Redesigning a minibinder against a CopG family regulator

The target is a CopG family transcriptional regulator from Bacteroidota, or possibly one domain of it. Its binding site spans a helical face, a neighbouring strand and nearby loops.

Target sequence: MEKLRITGILIKDRIKEAGRTQKVLSEYGHIIRSRMGYHEVSEEICSRVGTIVLTLGGKIEEQDKMMQELQNIGGIEVKEMVFEL

Starting binder, 85 residues long: MKLIEALLSILASNRSLEVTVRMPREEAKKFVKELKKAAKERGLEITSTDVFKGKDNTTVILYFKPPSYIALTIYDNDTVIISVQ

The predicted pose of the binder on its target:
């Protein structure tokens, strides 16, 4: 029985951290069931603050490792919800 | 090339999109070249490029005049994840 993990990532500067963030997402693509990005856009500003929402599956051990790698990226805050299936 | 036009339209509007497509590596390389060409034809200037090589993927990030980018993760299993942020 697997756990369903929904992970929220707040990136203080989504352009500056794009490489480090995307590299982790690419490495763990096999456990990512969905991913969605967002950043605020207004008439005068396209925000550098961004968020990414992930739904993770696969082995808990790999999910935990991915979370640790994300948390090691500076300027990123990670939060999650875990459901039992 | 309807996918490229959609990606560039989302990019030009400073919005986000993620899509997963089935695309062999050789076709994905041509797709990146065509995407760059189409961006130039639309006046969307690529300011820098990152390339990361992973165990089973190559990730290309095309940065456009801040604050936007297109990331393409090209997997060995004929999967490409394209993210416009």
């Amino acid at each position: 029985m697997e756990k369903l993990r929904i992970t929220g990532i707040l990136i203080k500067d989504r352009i500056k951290e794009a490489g480090r963030t995307q590299k982790v997402l690419s490495e763990y693509g096999h456990i990512i069931r969905s991913r969605m990005g967002y950043h605020e856009v207004s008439e005068e500003i396209c925000s550098r603050v961004g968020t990414i929402v992930l739904t993770l599956g696969g082995k808990i051990e790999e999910q935990d490792k991915m979370m640790q790698e994300l948390q090691n990226i500076g300027g990123i805050e990670v939060k999650e919800m875990v459901f039992e299936l | 090339m309807k996918l490229i036009e959609a990606l560039l339209s989302i990019l030009a509007s400073n919005r986000s999109l993620e899509v997963t497509v089935r695309m062999p590596r050789e076709e994905a390389k041509k797709f990146v070249k065509e995407l760059k060409k189409a961006a130039k034809e639309r006046g969307l200037e690529i300011t820098s490029t990152d390339v990361f090589k992973g165990k089973d993927n190559t990730t290309v990030i095309l940065y456009f005049k801040p604050p936007s980018y297109i990331a393409l993760t090209i997997y060995d299993n004929d999967t490409v994840i394209i993210s416009v942020q």

The target's helical face includes Ile15, Ala18, Gly19, Gln22 and Ser26, while its strand runs through Arg35, Met36 and Gly37 toward His39. The binder meets this surface with a sheet and its loops. All structures and binding outcomes here are computed predictions, not measurements.

1. Glu18Leu is a predicted loss for binding. Glu18, on the binder's first strand, lies against the target's Arg35 and forms a salt bridge with it. With leucine, no reliable binding pose emerges. A purely hydrophobic side chain may be a poor neighbour for arginine, although this does not show that a charge is required. The starting design is kept.

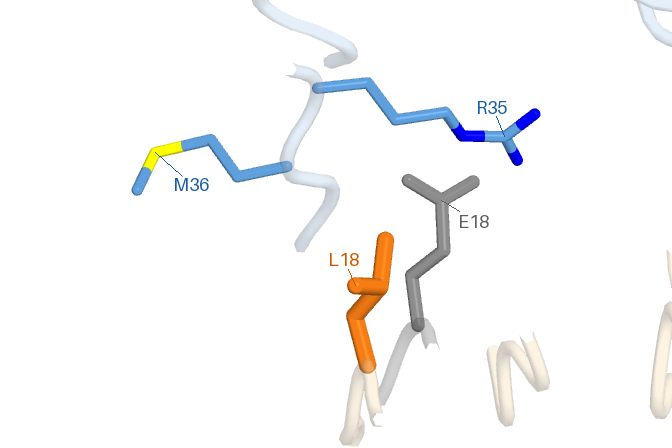
Glu18Leu near the target's Arg35 and Met36, with the old side chain in gray, the new one in orange and target residues in blue. Here and below, any dashes link polar atoms that lie close in one sampled model; the description keeps to bonds found in a majority of the models.

2. For binding to the target, Glu18Lys with Thr73Glu is predicted to be very harmful. Binder Glu18 pairs with target Arg35, and Thr73, on the binder's fourth strand, hydrogen-bonds to target Ser26. Once both are replaced, the binder cannot be placed with confidence. Repulsion between lysine and arginine is plausible, but either substitution could be responsible, and both are dropped.

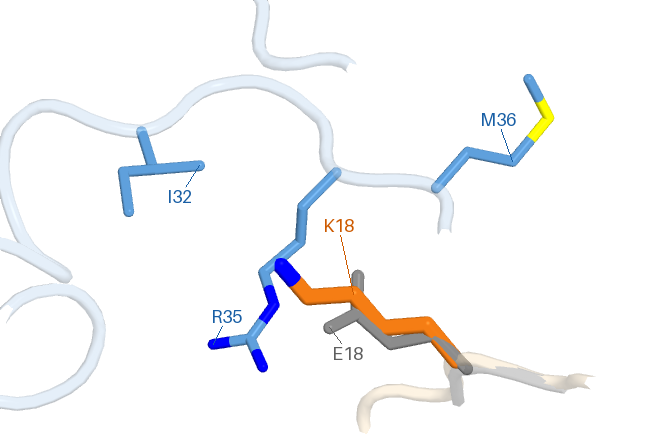
Glu18Lys, overlaid on the earlier design's pose, with target Ile32, Arg35 and Met36.

3. If Glu18Asn is made, binding is expected to be better. Asparagine gives up the salt bridge but still touches target Arg35, which gains a hydrogen bond from binder Ser83. Binder Ser16 also meets target Gly37, and binder Phe52 shifts from target Gly19 to Gln22. A shorter polar side chain may let its neighbours settle more favorably. This becomes the best design so far.

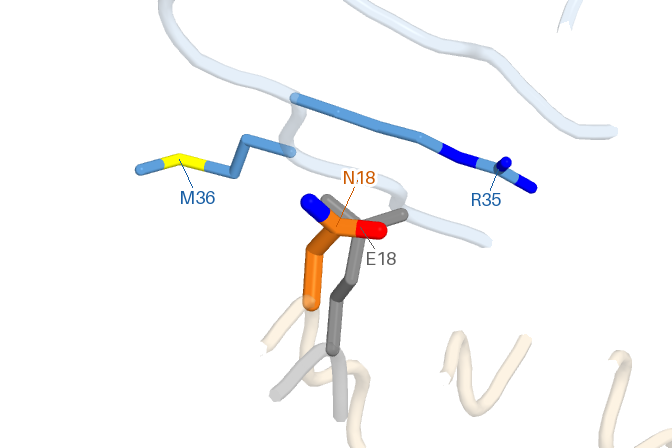
Glu18Asn beside target Arg35 and Met36.

4. Tyr63Asn: a much worse binder, by prediction. Tyr63, on the binder's third strand, rests on target Ile15 and Ala18, whereas the asparagine variant has no dependable pose. A small amide probably cannot stand in for a ring beside this nonpolar patch. Tyrosine is retained.

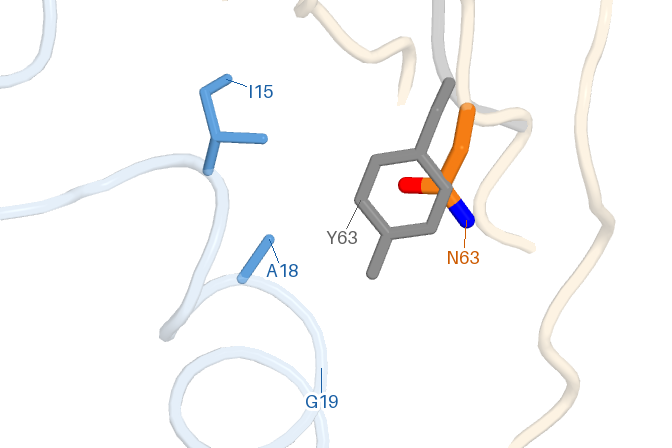
Tyr63Asn with target Ile15, Ala18 and Gly19.

5. For the variant with Asp50Glu and Thr59Asp, the predicted strength of binding grows. On the binder's third strand, Thr59 hydrogen-bonds to target Ser26; aspartate keeps that bond, sits against the serine and also bonds to target Gln22. Binder position 50, on the second strand, only grazes target Gly19 before and after. Meanwhile, binder Asn18 moves from target Arg35 to Met36 and the backbone of Gly37. A carboxylate suits the hydrogen-bond donors near position 59, though its effect is not isolated. Both substitutions are carried forward.

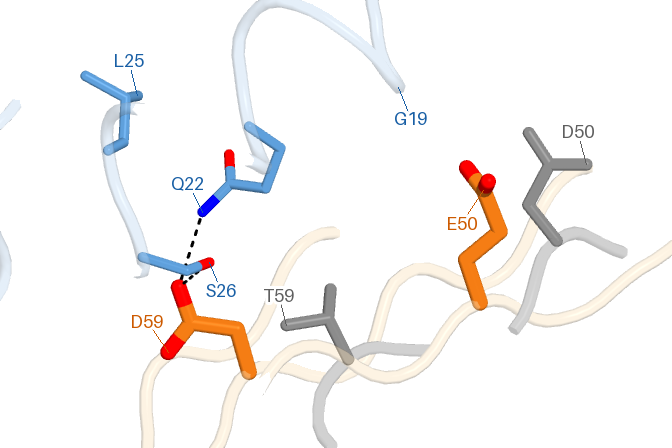
Thr59Asp and Asp50Glu with target Gly19, Gln22, Leu25 and Ser26.

6. The variant with Ile61Leu and Thr73Met gains predicted affinity. On the binder's third strand, Ile61 contacts target Gln22, and leucine reaches Ala18 as well. Binder Thr73, by now hydrogen-bonded to target Arg35, gives way to a methionine that lies against that arginine. The backbone of binder Pro67 also bonds to target Arg14. Side chains without a branch next to the backbone may fit this surface more easily. Both are kept and share the credit.

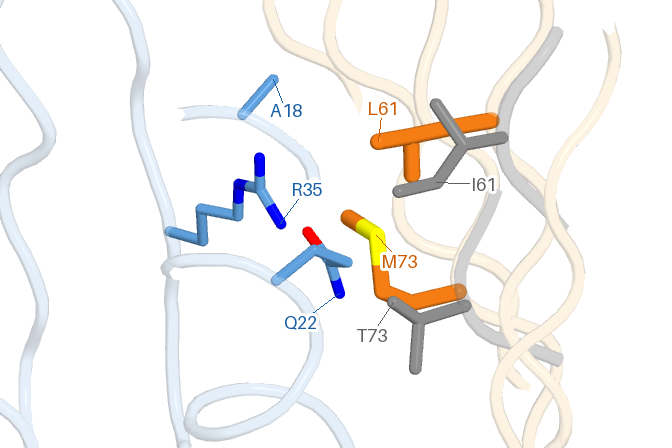
Ile61Leu and Thr73Met with target Ala18, Gln22 and Arg35.

7. Leu61Tyr with Gln85Val is a large predicted loss for binding. The tyrosine leaves target Ala18 and hydrogen-bonds to Arg35. At the binder's C terminus, valine loses glutamine's bond to that arginine while adding contact with target Tyr38 and His39. Binder Asn14 and Ser16 also lose hydrogen bonds to target His39. New contacts can evidently come at the expense of existing ones, though neither substitution can be blamed alone. Neither is kept.

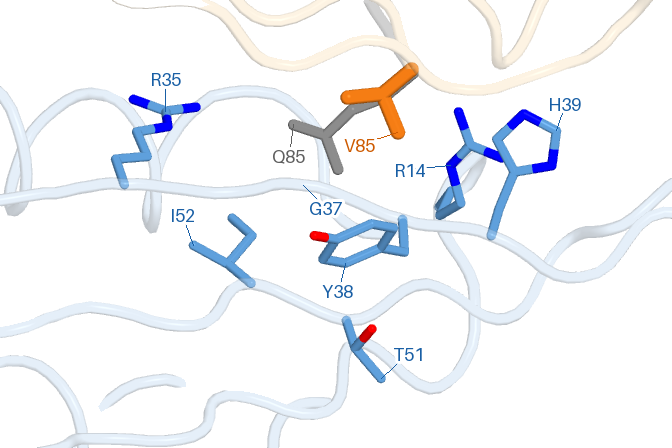
Gln85Val among target residues including Arg14, Arg35, Gly37, Tyr38 and His39.

8. For binding to the target, Asn14Phe with Gly54Asn is computed to be very harmful. Both sit in binder loops: Asn14 bonds through its backbone to target His39, and Gly54 just brushes target Ser26. The variant yields no trustworthy pose. The ring may crowd one loop, or the other may need glycine's flexibility. Both are discarded.

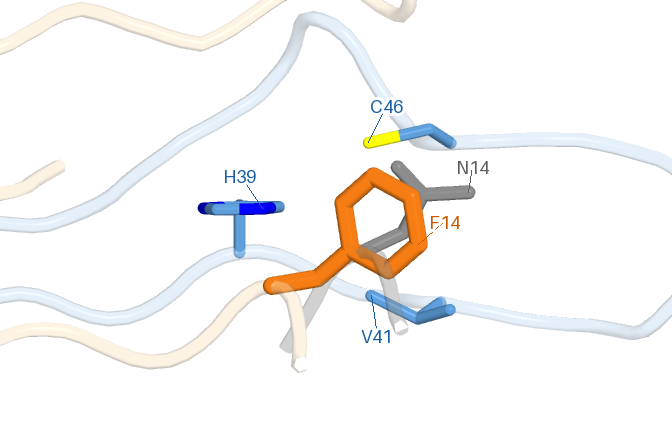
Asn14Phe near target His39, Val41 and Cys46.

9. If Tyr63His is made, binding is predicted to be better. Tyrosine rests on target Ala18, while histidine only skims Ile15 and Ala18. Binder Met73 gains contact with target Leu25, but other contacts disappear, including the bond from binder Pro67 to target Arg14. The contacts do not explain the gain. Given the asparagine result, a compact ring may suit this position. His63 joins the best design so far.

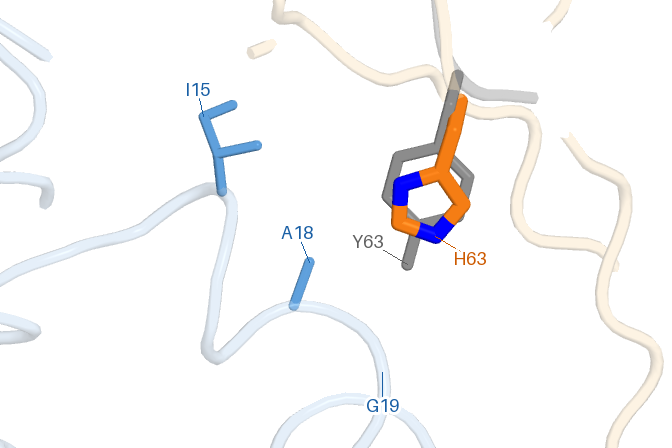
Tyr63His with target Ile15, Ala18 and Gly19.

10. Glu50Tyr: essentially no change in predicted binding. Glutamate scarcely reaches target Gly19, and tyrosine finds no lasting partner, although binder Leu61 regains target Gln22. Position 50 seems too peripheral for its chemistry to matter much. Glu50 stays.

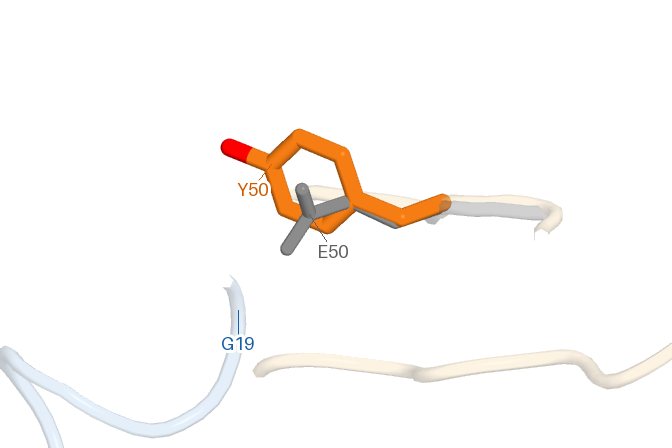
Glu50Tyr and target Gly19.

11. For the Phe52Leu variant, the predicted strength of binding shrinks sharply. From the binder's second strand, Phe52 covers target Gly19, Gln22, Lys23 and Ser26; with leucine, the pose becomes uncertain. Glycine leaves an open patch on a helix, which a broad, flat ring probably covers better than a smaller, branched side chain. Phe52 is retained.

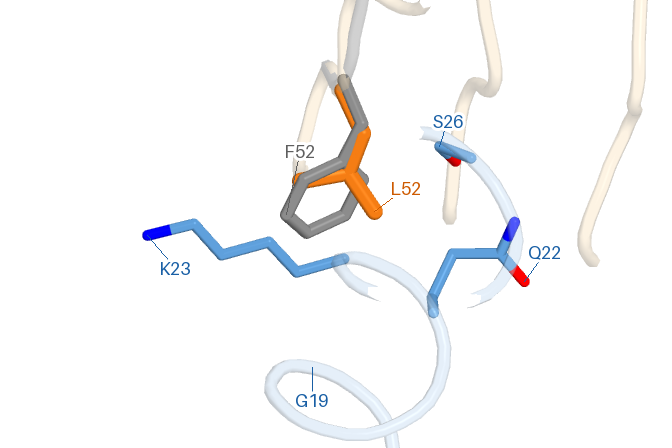
Phe52Leu, overlaid on the earlier design's pose, with target Gly19, Gln22, Lys23 and Ser26.

12. The Asn18Tyr variant loses much of its predicted affinity. Asparagine nestles against target Met36 and Gly37 and hydrogen-bonds to the Gly37 backbone. Tyrosine contacts target Arg35 and Met36 without that bond, and binder Ser16 loses its hold on target Tyr38 and His39. The ring is probably too bulky for so close an approach to the strand. Asn18 stays.

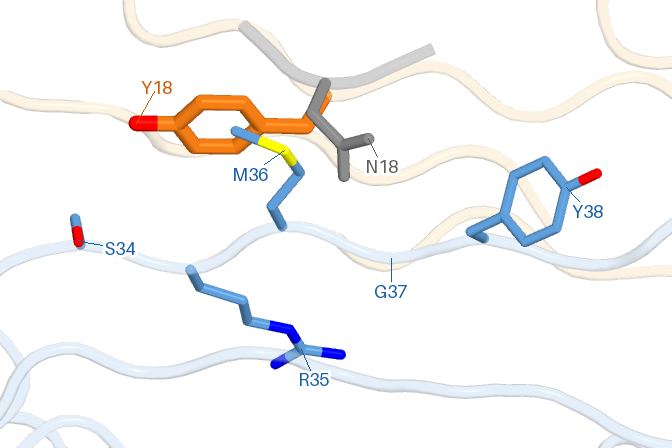
Asn18Tyr along the target stretch from Ser34 to Tyr38.

13. Asn18Thr is predicted to be about binding-neutral. Like tyrosine, threonine contacts target Arg35 and Met36 and costs binder Ser16 its links to target Tyr38 and His39. However, it preserves the hydrogen bond to the target's Gly37 backbone, and binder Ser16 now bonds there too. The comparison suggests that a small polar group able to reach this backbone is what counts. With no clear gain, Asn18 is kept.

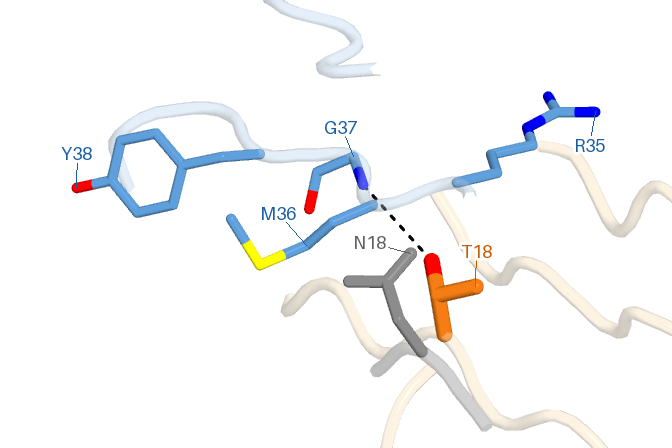
Asn18Thr with target Arg35, Met36, Gly37 and Tyr38.

14. For binding to the target, Ser16Asn is modelled as inconsequential. In this binder loop, either residue touches target Tyr38 and hydrogen-bonds to both the backbone and the side chain of His39. Asparagine adds some packing against the histidine but seems to do much the same job. Ser16 remains.

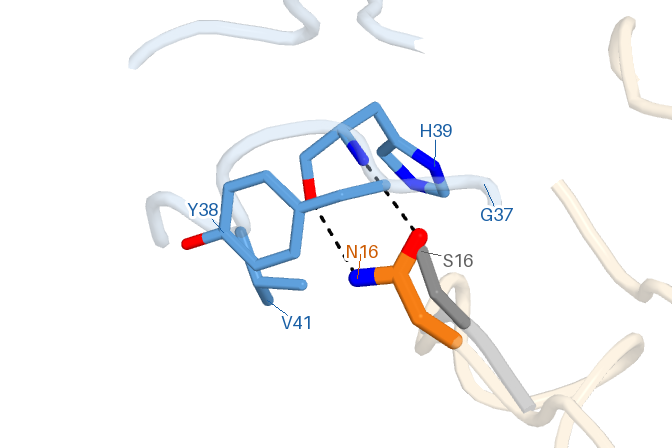
Ser16Asn with target Gly37, Tyr38, His39 and Val41.

15. If Ser68His is made, binding is expected to be poorer. On the binder's fourth strand, serine has only glancing contact with target Ile15, as histidine does with Arg14 and His39. Neighbouring binder residues gain contact with target Arg14 and Ile15, but binder Asn14 and Ser16 lose hydrogen bonds to target His39. The larger side chain may disturb that loop pairing, and it is not adopted.

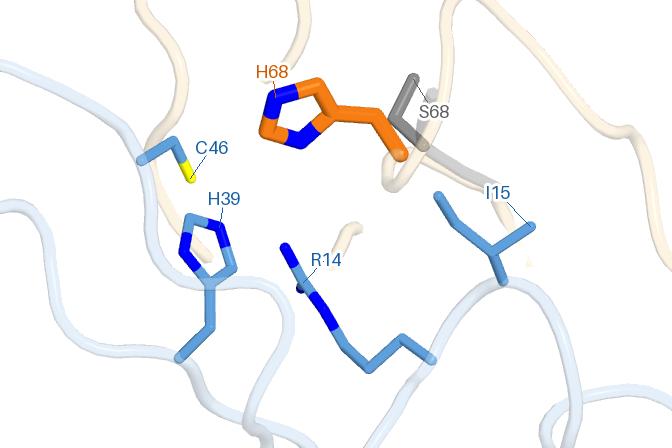
Ser68His with target Arg14, Ile15, His39 and Cys46.

16. Tyr75Trp: no appreciable change in computed binding. From the binder's fourth strand, either side chain lies on target Gly29 and hydrogen-bonds to its backbone. Tryptophan also reaches target Ile32, and binder Ile81 meets target Ser34, but binder Gln85 loses a backbone bond to target His39. These changes may cancel out. Tyr75 stays.

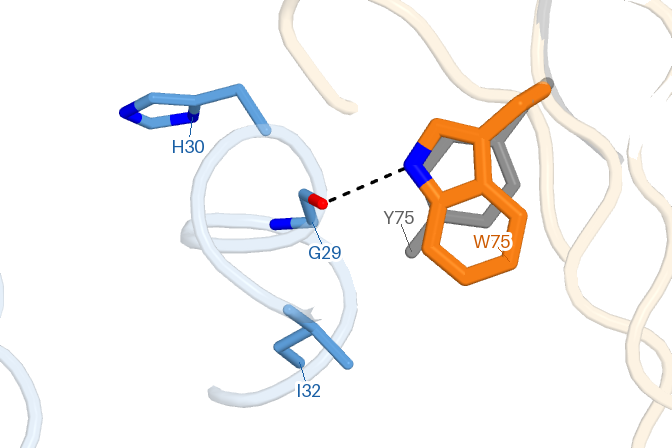
Tyr75Trp with target Gly29, His30 and Ile32.

17. For the Asn57Trp variant, the predicted strength of binding falls steeply. Asn57, on the binder's third strand, hydrogen-bonds to the backbone of target Ser26. Tryptophan instead presses against target Ser26 and Glu27 and bonds to the latter. Across the interface, binder Ser16 loses target Tyr38 and His39, which suggests that accommodating the large ring shifts the whole binder. Asn57 is kept.

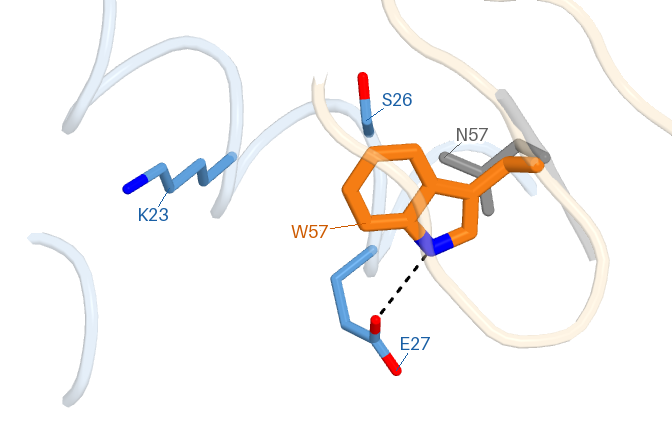
Asn57Trp, with the old binder overlaid on the new pose, near target Lys23, Ser26 and Glu27.

18. The variant with Asp59Arg and Ala71Asn loses a great deal of predicted affinity. Binder Asp59 hydrogen-bonds to target Ser26, while Ala71, on the binder's fourth strand, lightly touches target Gln22 and Arg35. No convincing pose survives their replacement. Arginine reverses a charge and asparagine may crowd a tight space, but the effects cannot be separated. Neither is adopted.

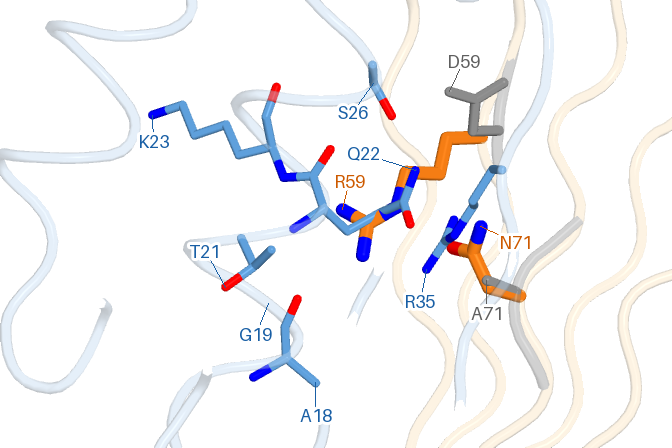
Asp59Arg and Ala71Asn, overlaid on the earlier design's pose, with target residues including Gln22, Ser26 and Arg35.

The best design overall is variant 9, which carries Glu18Asn, Asp50Glu, Thr59Asp, Ile61Leu, Tyr63His and Thr73Met. It is predicted to bind far better than the starting design, and its interface is modelled with confidence.

Final sequence: MKLIEALLSILASNRSLNVTVRMPREEAKKFVKELKKAAKERGLEITSTEVFKGKDNTDVLLHFKPPSYIALMIYDNDTVIISVQ

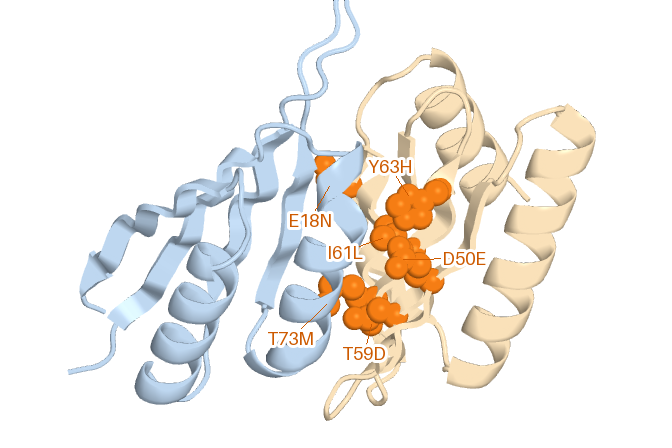
The whole final complex, with the target in pale blue, the binder in pale orange and side chains that differ from the start as orange spheres.

Along the target's helical face, the predictions favor a flat aromatic ring at binder position 52, over target Gly19 to Ser26, and short hydrogen-bonding side chains at binder positions 57 and 59, beside target Ser26. Binder Leu61 and Met73, favored as a pair, supply nonpolar contact with target Ala18 and Leu25. At binder position 63, histidine does better than tyrosine, and asparagine far worse. Binder position 75 accepts either tyrosine or tryptophan to bond with the backbone of target Gly29, while position 50 appears tolerant.

Along the target's strand and the loop beyond it, the predictions favor small polar side chains: asparagine or threonine at binder position 18 for the backbone of target Gly37, and serine or asparagine at position 16 for target His39. A salt bridge to target Arg35 appears dispensable. In the binder, they argue against leucine or tyrosine at 18, leucine at 52, tryptophan at 57 and histidine at 68. Added bulk deserves particular caution, since its new local contacts often come with lost hydrogen bonds elsewhere.